Variants of a nanobody against a DUF1027 protein

The target is a DUF1027 domain-containing protein from Bacillales: MVCIQNTCYEIVEDYREGFNEEAFKARYAEILSKYDYIVGDWGYEQLRLRGFFDDSQKNVPYDSKISTLREYIYEYCNFGCKYFVLKKIKN

The starting nanobody, numbered sequentially along its chain, is: EVQLVESGGGLVQPGGSLRLSCAASGFTISDAWMSWVRQAPGKGLEWIGEILTSGFIIYNPSLKSLVTISRDNSKNTLYLQMNSLRAEDTATYYCTAFGLGGGGLGPRPDYWGQGTTVTVSS

The two are predicted to dock like this:
Amino acid sequence: MVCIQNTCYEIVEDYREGFNEEAFKARYAEILSKYDYIVGDWGYEQLRLRGFFDDSQKNVPYDSKISTLREYIYEYCNFGCKYFVLKKIKN
Amino acid sequence: EVQLVESGGGLVQPGGSLRLSCAASGFTISDAWMSWVRQAPGKGLEWIGEILTSGFIIYNPSLKSLVTISRDNSKNTLYLQMNSLRAEDTATYYCTAFGLGGGGLGPRPDYWGQGTTVTVSS
């Protein structure tokens, strides 16, 4: 579990030890709190964070739905780069 | 050598349930993204869902209420529970594996099982 500001997340995937709490908090922006998931990847030498919505969310872009995660990882983290997936914990 | 062997298919009445199994050998299933895919007669492939190495599961949203993916690491086996089956669920069901040996998560699975056929008919 990792918390920042008033939002806590469960680590649901941590591929090749991609999760680094200090790096995550350094790159975090409050706008990410609107998403159901945050995916972090190291495909371009710097940590990149991207938000995804649960597929039940309406009126959101198709490529922001969590069911498109494998396509994102293929495009940005191919050849086994480090990544992690966080799921927002709802109170 | 990597092998995936599906079982549990058969004839079932509409409204019925089935549990499919995918026995894996040659690798540890918790080391791979795995998925279930189906193909109805004369149709293309339809993705059902994926299970990540941690055990986290992502479903096709159109099927999420009808299926449950699970795994038993002690038996090296992936499962697909299907409920409230309809005639349109008639298909061959395949399990697949991605990313074995630390490779990338390509657009197509690295390995496929032979499939198990489910027929929903009265």

All structures and outcomes here are model predictions, and experiments might show otherwise.

How does the binder mutation D31E rate for binding? Harmful, most likely. Neither aspartate nor glutamate at this CDR1 position holds a lasting contact with the target, so the contacts leave the loss unexplained. The starting nanobody remains the parent.

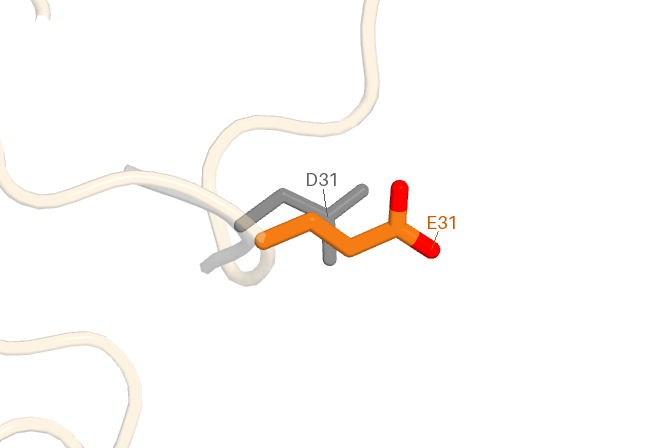
D31E has no target residue near enough to draw; close-ups show old side chains in gray, new ones in orange and target residues in blue. These views use one predicted model apiece and draw its polar contacts as dashes; the discussion ignores those that don't recur across predictions.

Does D31E+L105S help or hurt binding? It is predicted to help, and this mutant becomes the parent. Binder position 31 still makes no stable contact, while serine at CDR3 position 105 only grazes target Y74, as leucine did. Since D31E alone is unfavorable, L105S probably supplies the gain, though the contacts do not show how.

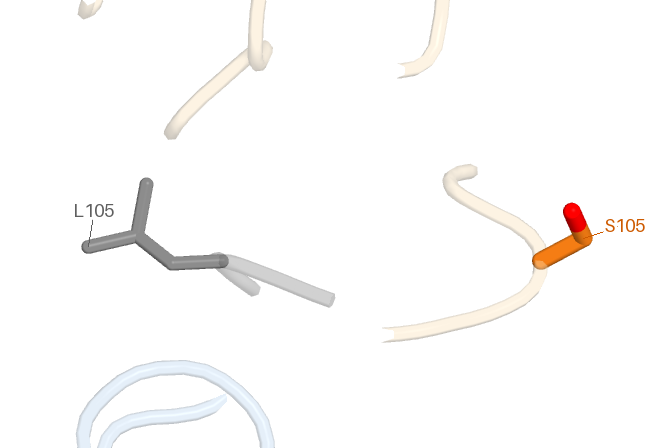
L105S is shown with the old binder laid onto the new pose and no target residue within drawing range.

What does F98L do to complex formation? It is predicted to disfavor it. The binder's F98 rests against target R70, and leucine touches both R70 and Y74. Hydrogen bonds appear elsewhere, yet the mutant falls behind, perhaps because an aromatic ring suits arginine's flat, charged end better.

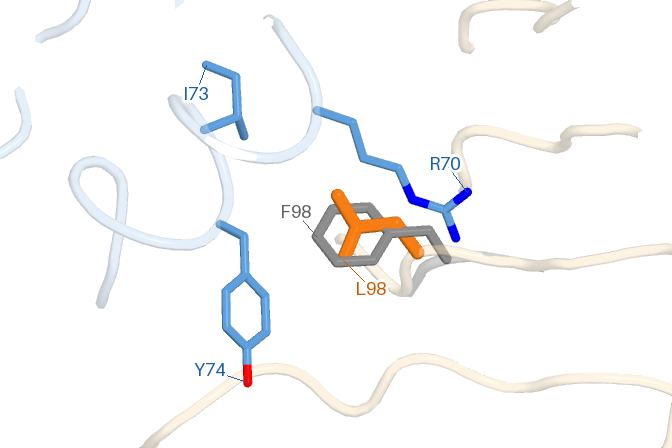
F98L is shown with target R70, I73 and Y74.

Does W33Y+I58L hurt binding? Yes, predicted binding weakens. In CDR1, tyrosine keeps tryptophan's hydrogen bond to target Y83 but no longer reaches I73. In CDR2, leucine meets target I66 but loses S67. The binder shifts, and its F56 leaves target Y37. Poorer packing may be responsible, with either mutation contributing.

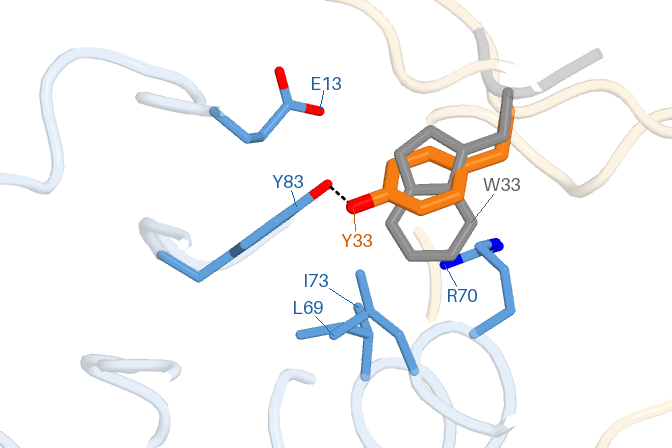
W33Y is shown with target E13, L69, R70, I73 and Y83.

Would the S54N mutant lose grip on the target? Yes, its modelled grip loosens greatly. The binder's S54 hydrogen-bonds to target E13 and the backbone of V12, whereas the mutant cannot be placed reliably. Asparagine's amide may not fit the geometry that serine's small hydroxyl satisfies.

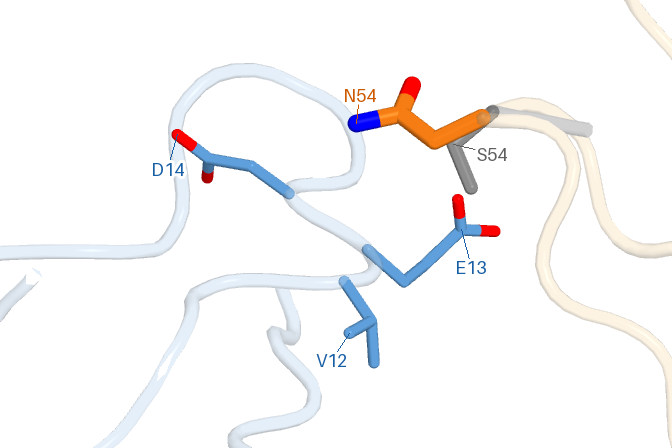
S54N is shown with target V12, E13 and D14.

How does F98D+G101W rate for binding? Very harmful, most likely. In the parent, F98 lies against target R70 and binder G101 has no stable contact; the mutant has no dependable bound arrangement. Aspartate's charge could complement arginine, but losing the ring or crowding CDR3 with tryptophan may outweigh that.

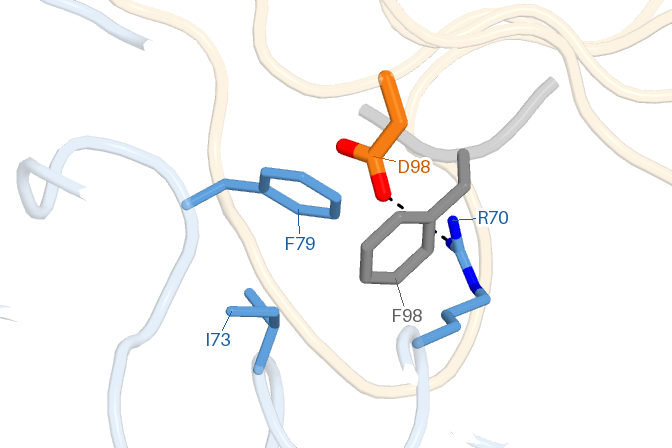
F98D is shown with target R70, I73 and F79.

Does P109G help or hurt binding? It helps in the predictions and is carried into the parent. Glycine gives up proline's contact with target R70, and the binder repositions. Its W33 and S35 gain hydrogen bonds to target E13 and R70 respectively, and its P61 meets target S56, although some packing against target E13 and Y74 disappears. A more flexible CDR3 may let the binder settle better.

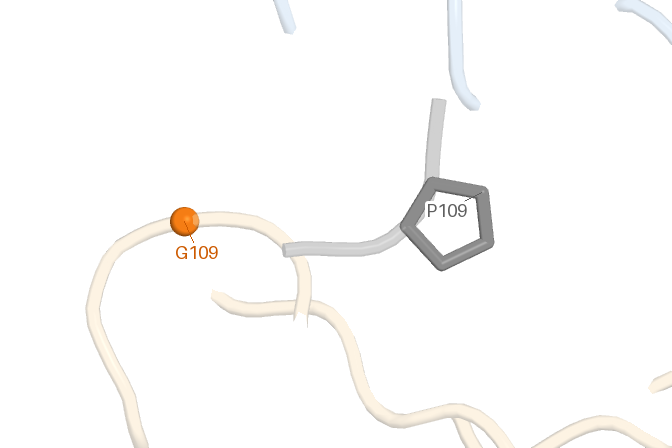
P109G is shown with the old binder laid onto the new pose and no target residue close enough to draw.

How does L52R+F56I affect complex formation? Formation is predicted to be strongly disfavored. The parent's L52 touches target E13, and its F56 lies against target V12, Y37 and K87. No trustworthy placement emerges for the mutant. Arginine might be too long despite its complementary charge, or isoleucine might replace the ring poorly.

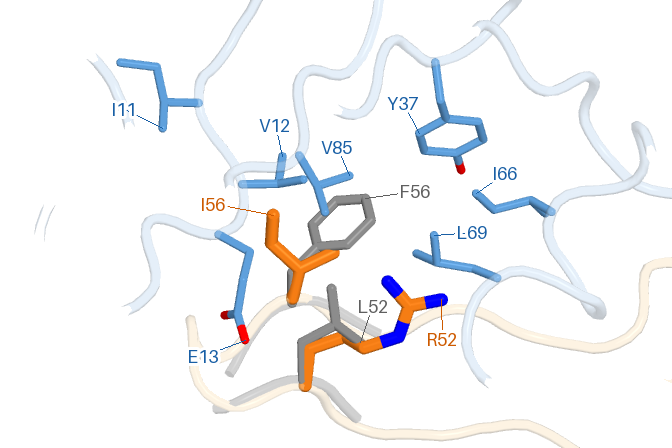
L52R+F56I is laid onto the parent's pose, with target residues including V12, E13, Y37 and I66.

Does L100G+R108Q hurt binding? Yes, it is expected to hurt badly. The binder's L100 nestles against target Y15, I73, C77 and Y83, whereas glycine merely brushes I73, F79 and G80. Glutamine also loses the contact that binder R108 made with target F79. Stripping two CDR3 contact points probably explains the loss, though their shares are unknown.

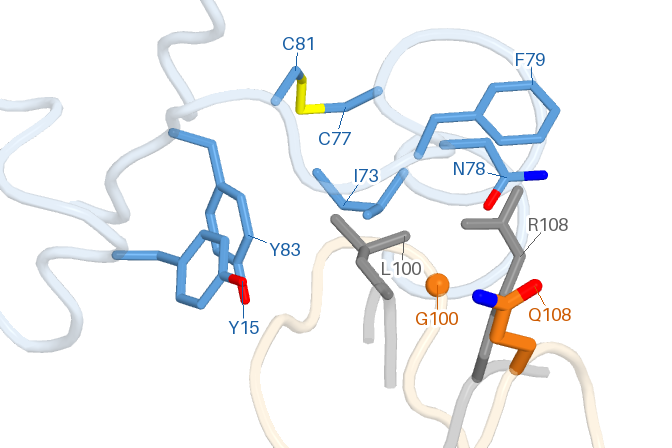
L100G+R108Q is shown with target residues including Y15, I73, C77, F79 and Y83.

Would F56V+D110Y loosen the binder's grip? Yes, and sharply, according to the model. It removes both the ring that meets target V12, Y37 and K87 and a salt bridge to target R70. The mutant's bound position is uncertain, and neither mutation can be blamed alone.

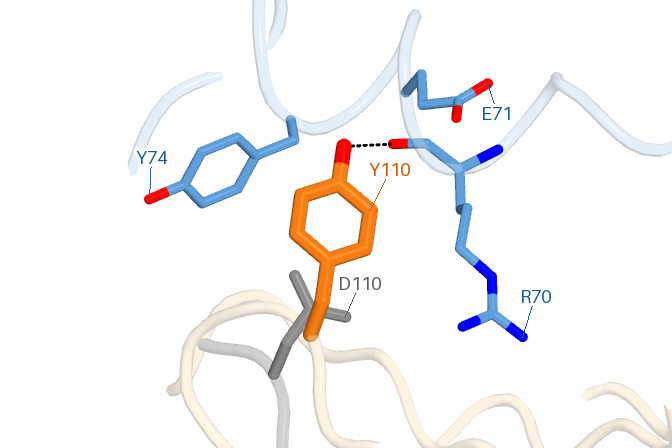
D110Y is shown with target R70, E71 and Y74.

How does G99L+G103Y rate for binding? Beneficial, most likely, and this mutant becomes the parent. Neither glycine had a stable contact; the new L99 has none either, and Y103 only skims target R16. However, binder R108 gains hydrogen bonds to the backbone of target I73 and Y74, and binder S54 regains packing against target E13, while binder L100 leaves target I73 and C77. The benefit may come indirectly from reshaping CDR3.

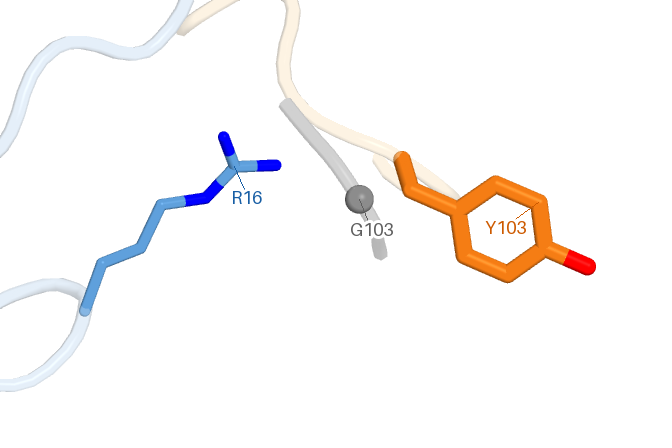
G103Y is shown with target R16.

Does F56M help or hurt binding? It hurts predicted binding severely. Methionine retains target V12 and Y37 and exchanges K87 for I66 and V85. Nearby, binder S54 switches a hydrogen bond from the backbone of target V12 to that of D14, and binder T96 loses its bond to target R70. This patch seems to prefer a rigid ring to a flexible chain.

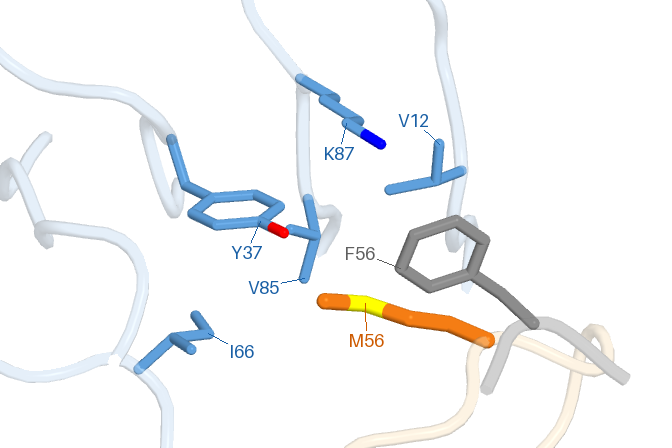
F56M is shown with target V12, Y37, I66, V85 and K87.

What does F98A+D110Y do to complex formation? It is predicted to disfavor it. The parent's F98 touches target R70, I73 and Y74, while alanine reaches only R70. Tyrosine trades aspartate's salt bridge for packing against target R70 and Y74, and binder R108 loses bonds to the backbone of target I73 and C77. The new ring apparently cannot repay these losses.

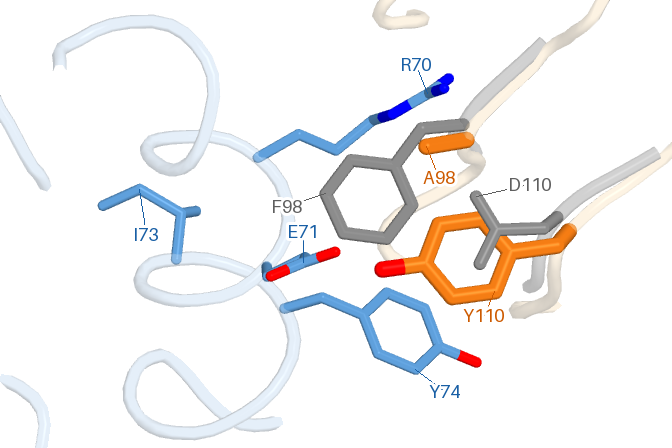
F98A+D110Y is shown with target R70, E71, I73 and Y74.

Does W33F+S54R hurt binding? Yes, computed binding falls steeply. Phenylalanine lacks tryptophan's ring NH and loses the hydrogen bond to target Y83, along with the I73 contact. Arginine lies against target E13 and D14, but of serine's hydrogen bonds it keeps only the one made through its own backbone. These lost polar contacts plausibly contribute.

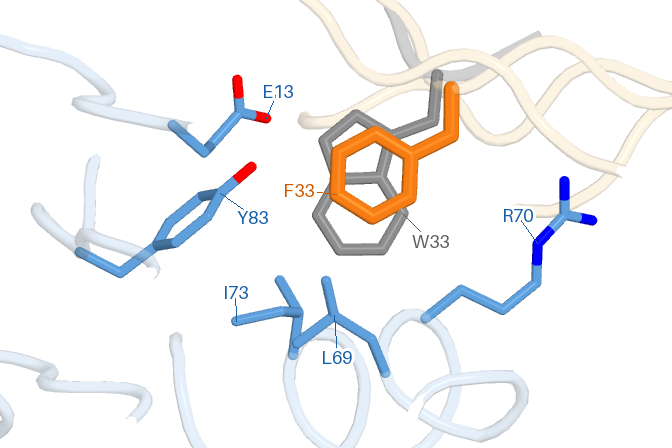
W33F is shown with target E13, L69, R70, I73 and Y83.

Would the F56V+Y103Q mutant lose grip? Yes, a much looser grip is expected. Valine keeps target V12 but cannot reach Y37 or K87, while glutamine grazes target R16 as tyrosine did. F56V is the likelier cause, in line with the other replacements of that ring.

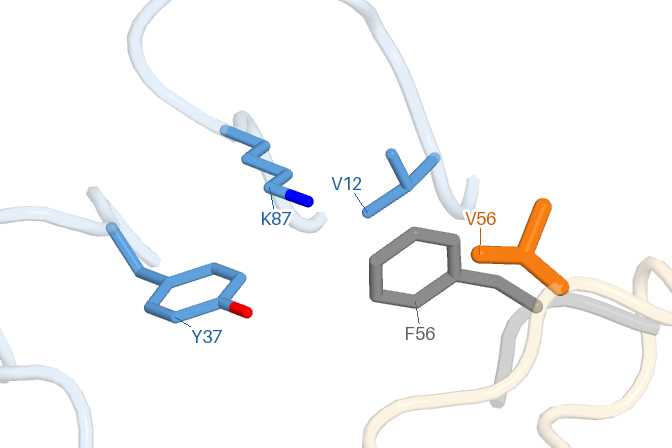
F56V is shown with target V12, Y37 and K87.

How does S54R+I58L rate for binding? Very harmful, most likely. Arginine again forfeits the hydroxyl's bonds to target V12 and E13, while leucine keeps target I66 and adds Y37. The lost bonds suggest a cause, but both mutations appear only in unfavorable pairs, so their effects remain entangled.

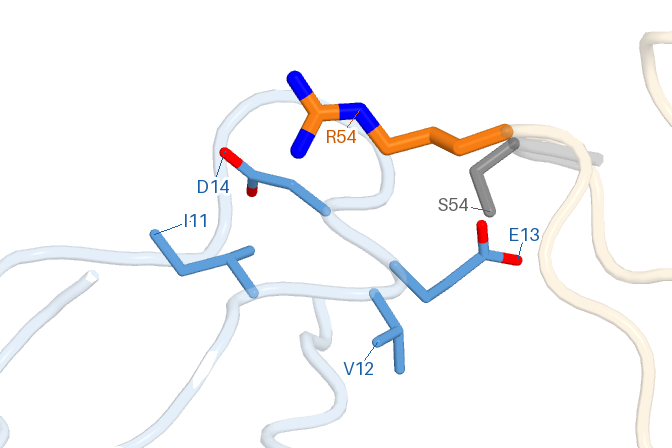
S54R is shown with target I11, V12, E13 and D14.

Does W33F+S54Y help or hurt binding? Neither: predicted binding is about the same, and the parent stays. Phenylalanine loses target L69 and the hydrogen bond to Y83. Tyrosine gives up serine's side-chain bonds but lies along target E13, D14 and Y15 and bonds to the D14 backbone. Binder E31 now engages target Y15 and forms a salt bridge with R16. These gains may offset the losses.

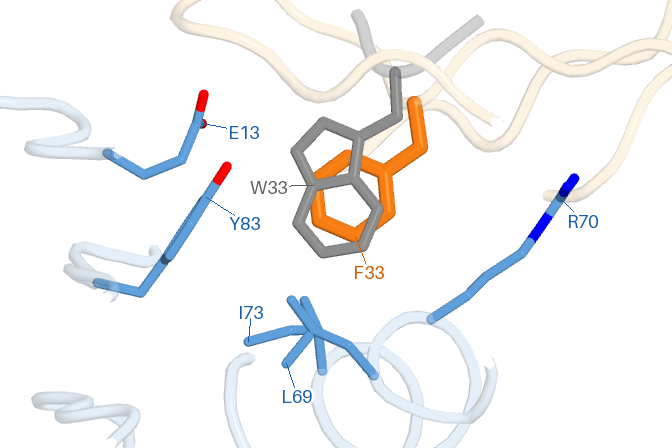
W33F is shown with target E13, L69, R70, I73 and Y83.

The best design carries D31E+G99L+G103Y+L105S+P109G and is predicted to bind far better than the starting nanobody: EVQLVESGGGLVQPGGSLRLSCAASGFTISEAWMSWVRQAPGKGLEWIGEILTSGFIIYNPSLKSLVTISRDNSKNTLYLQMNSLRAEDTATYYCTAFLLGGYGSGPRGDYWGQGTTVTVSS

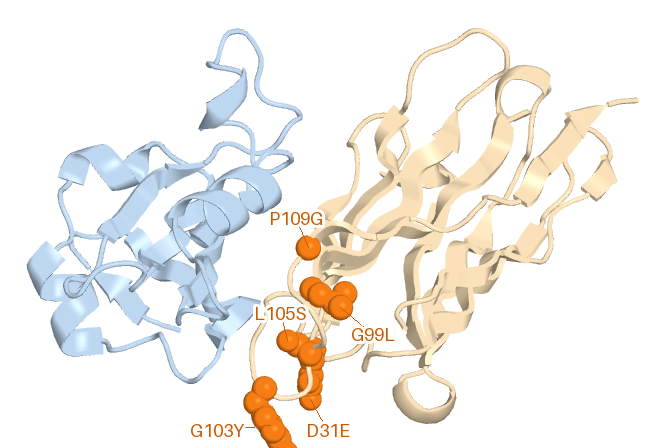
The final complex shows the target in pale blue and the binder in pale orange, with side chains changed from the start as orange spheres.

The predictions favor a binder that surrounds target R70 with acidic side chains at E50 and D110, hydroxyls at S35 and T96, and aromatic rings at W33 and F98. They strongly favor phenylalanine at binder position 56, against target V12, Y37 and K87. Binder T53 and S54 supply hydrogen bonds around target E13. At binder position 54, asparagine is disfavored and arginine probably is too, whereas tyrosine is tolerated alongside W33F.

In CDR3, the predictions favor keeping hydrophobic L100 against target Y15 and Y83, and R108 bonded to the backbone of target I73, Y74 and C77. The room for improvement appears to lie in neighboring loop positions that end up with little direct contact. They argue against replacing binder F56 or F98 with nonaromatic side chains, even when the replacement touches more of the target.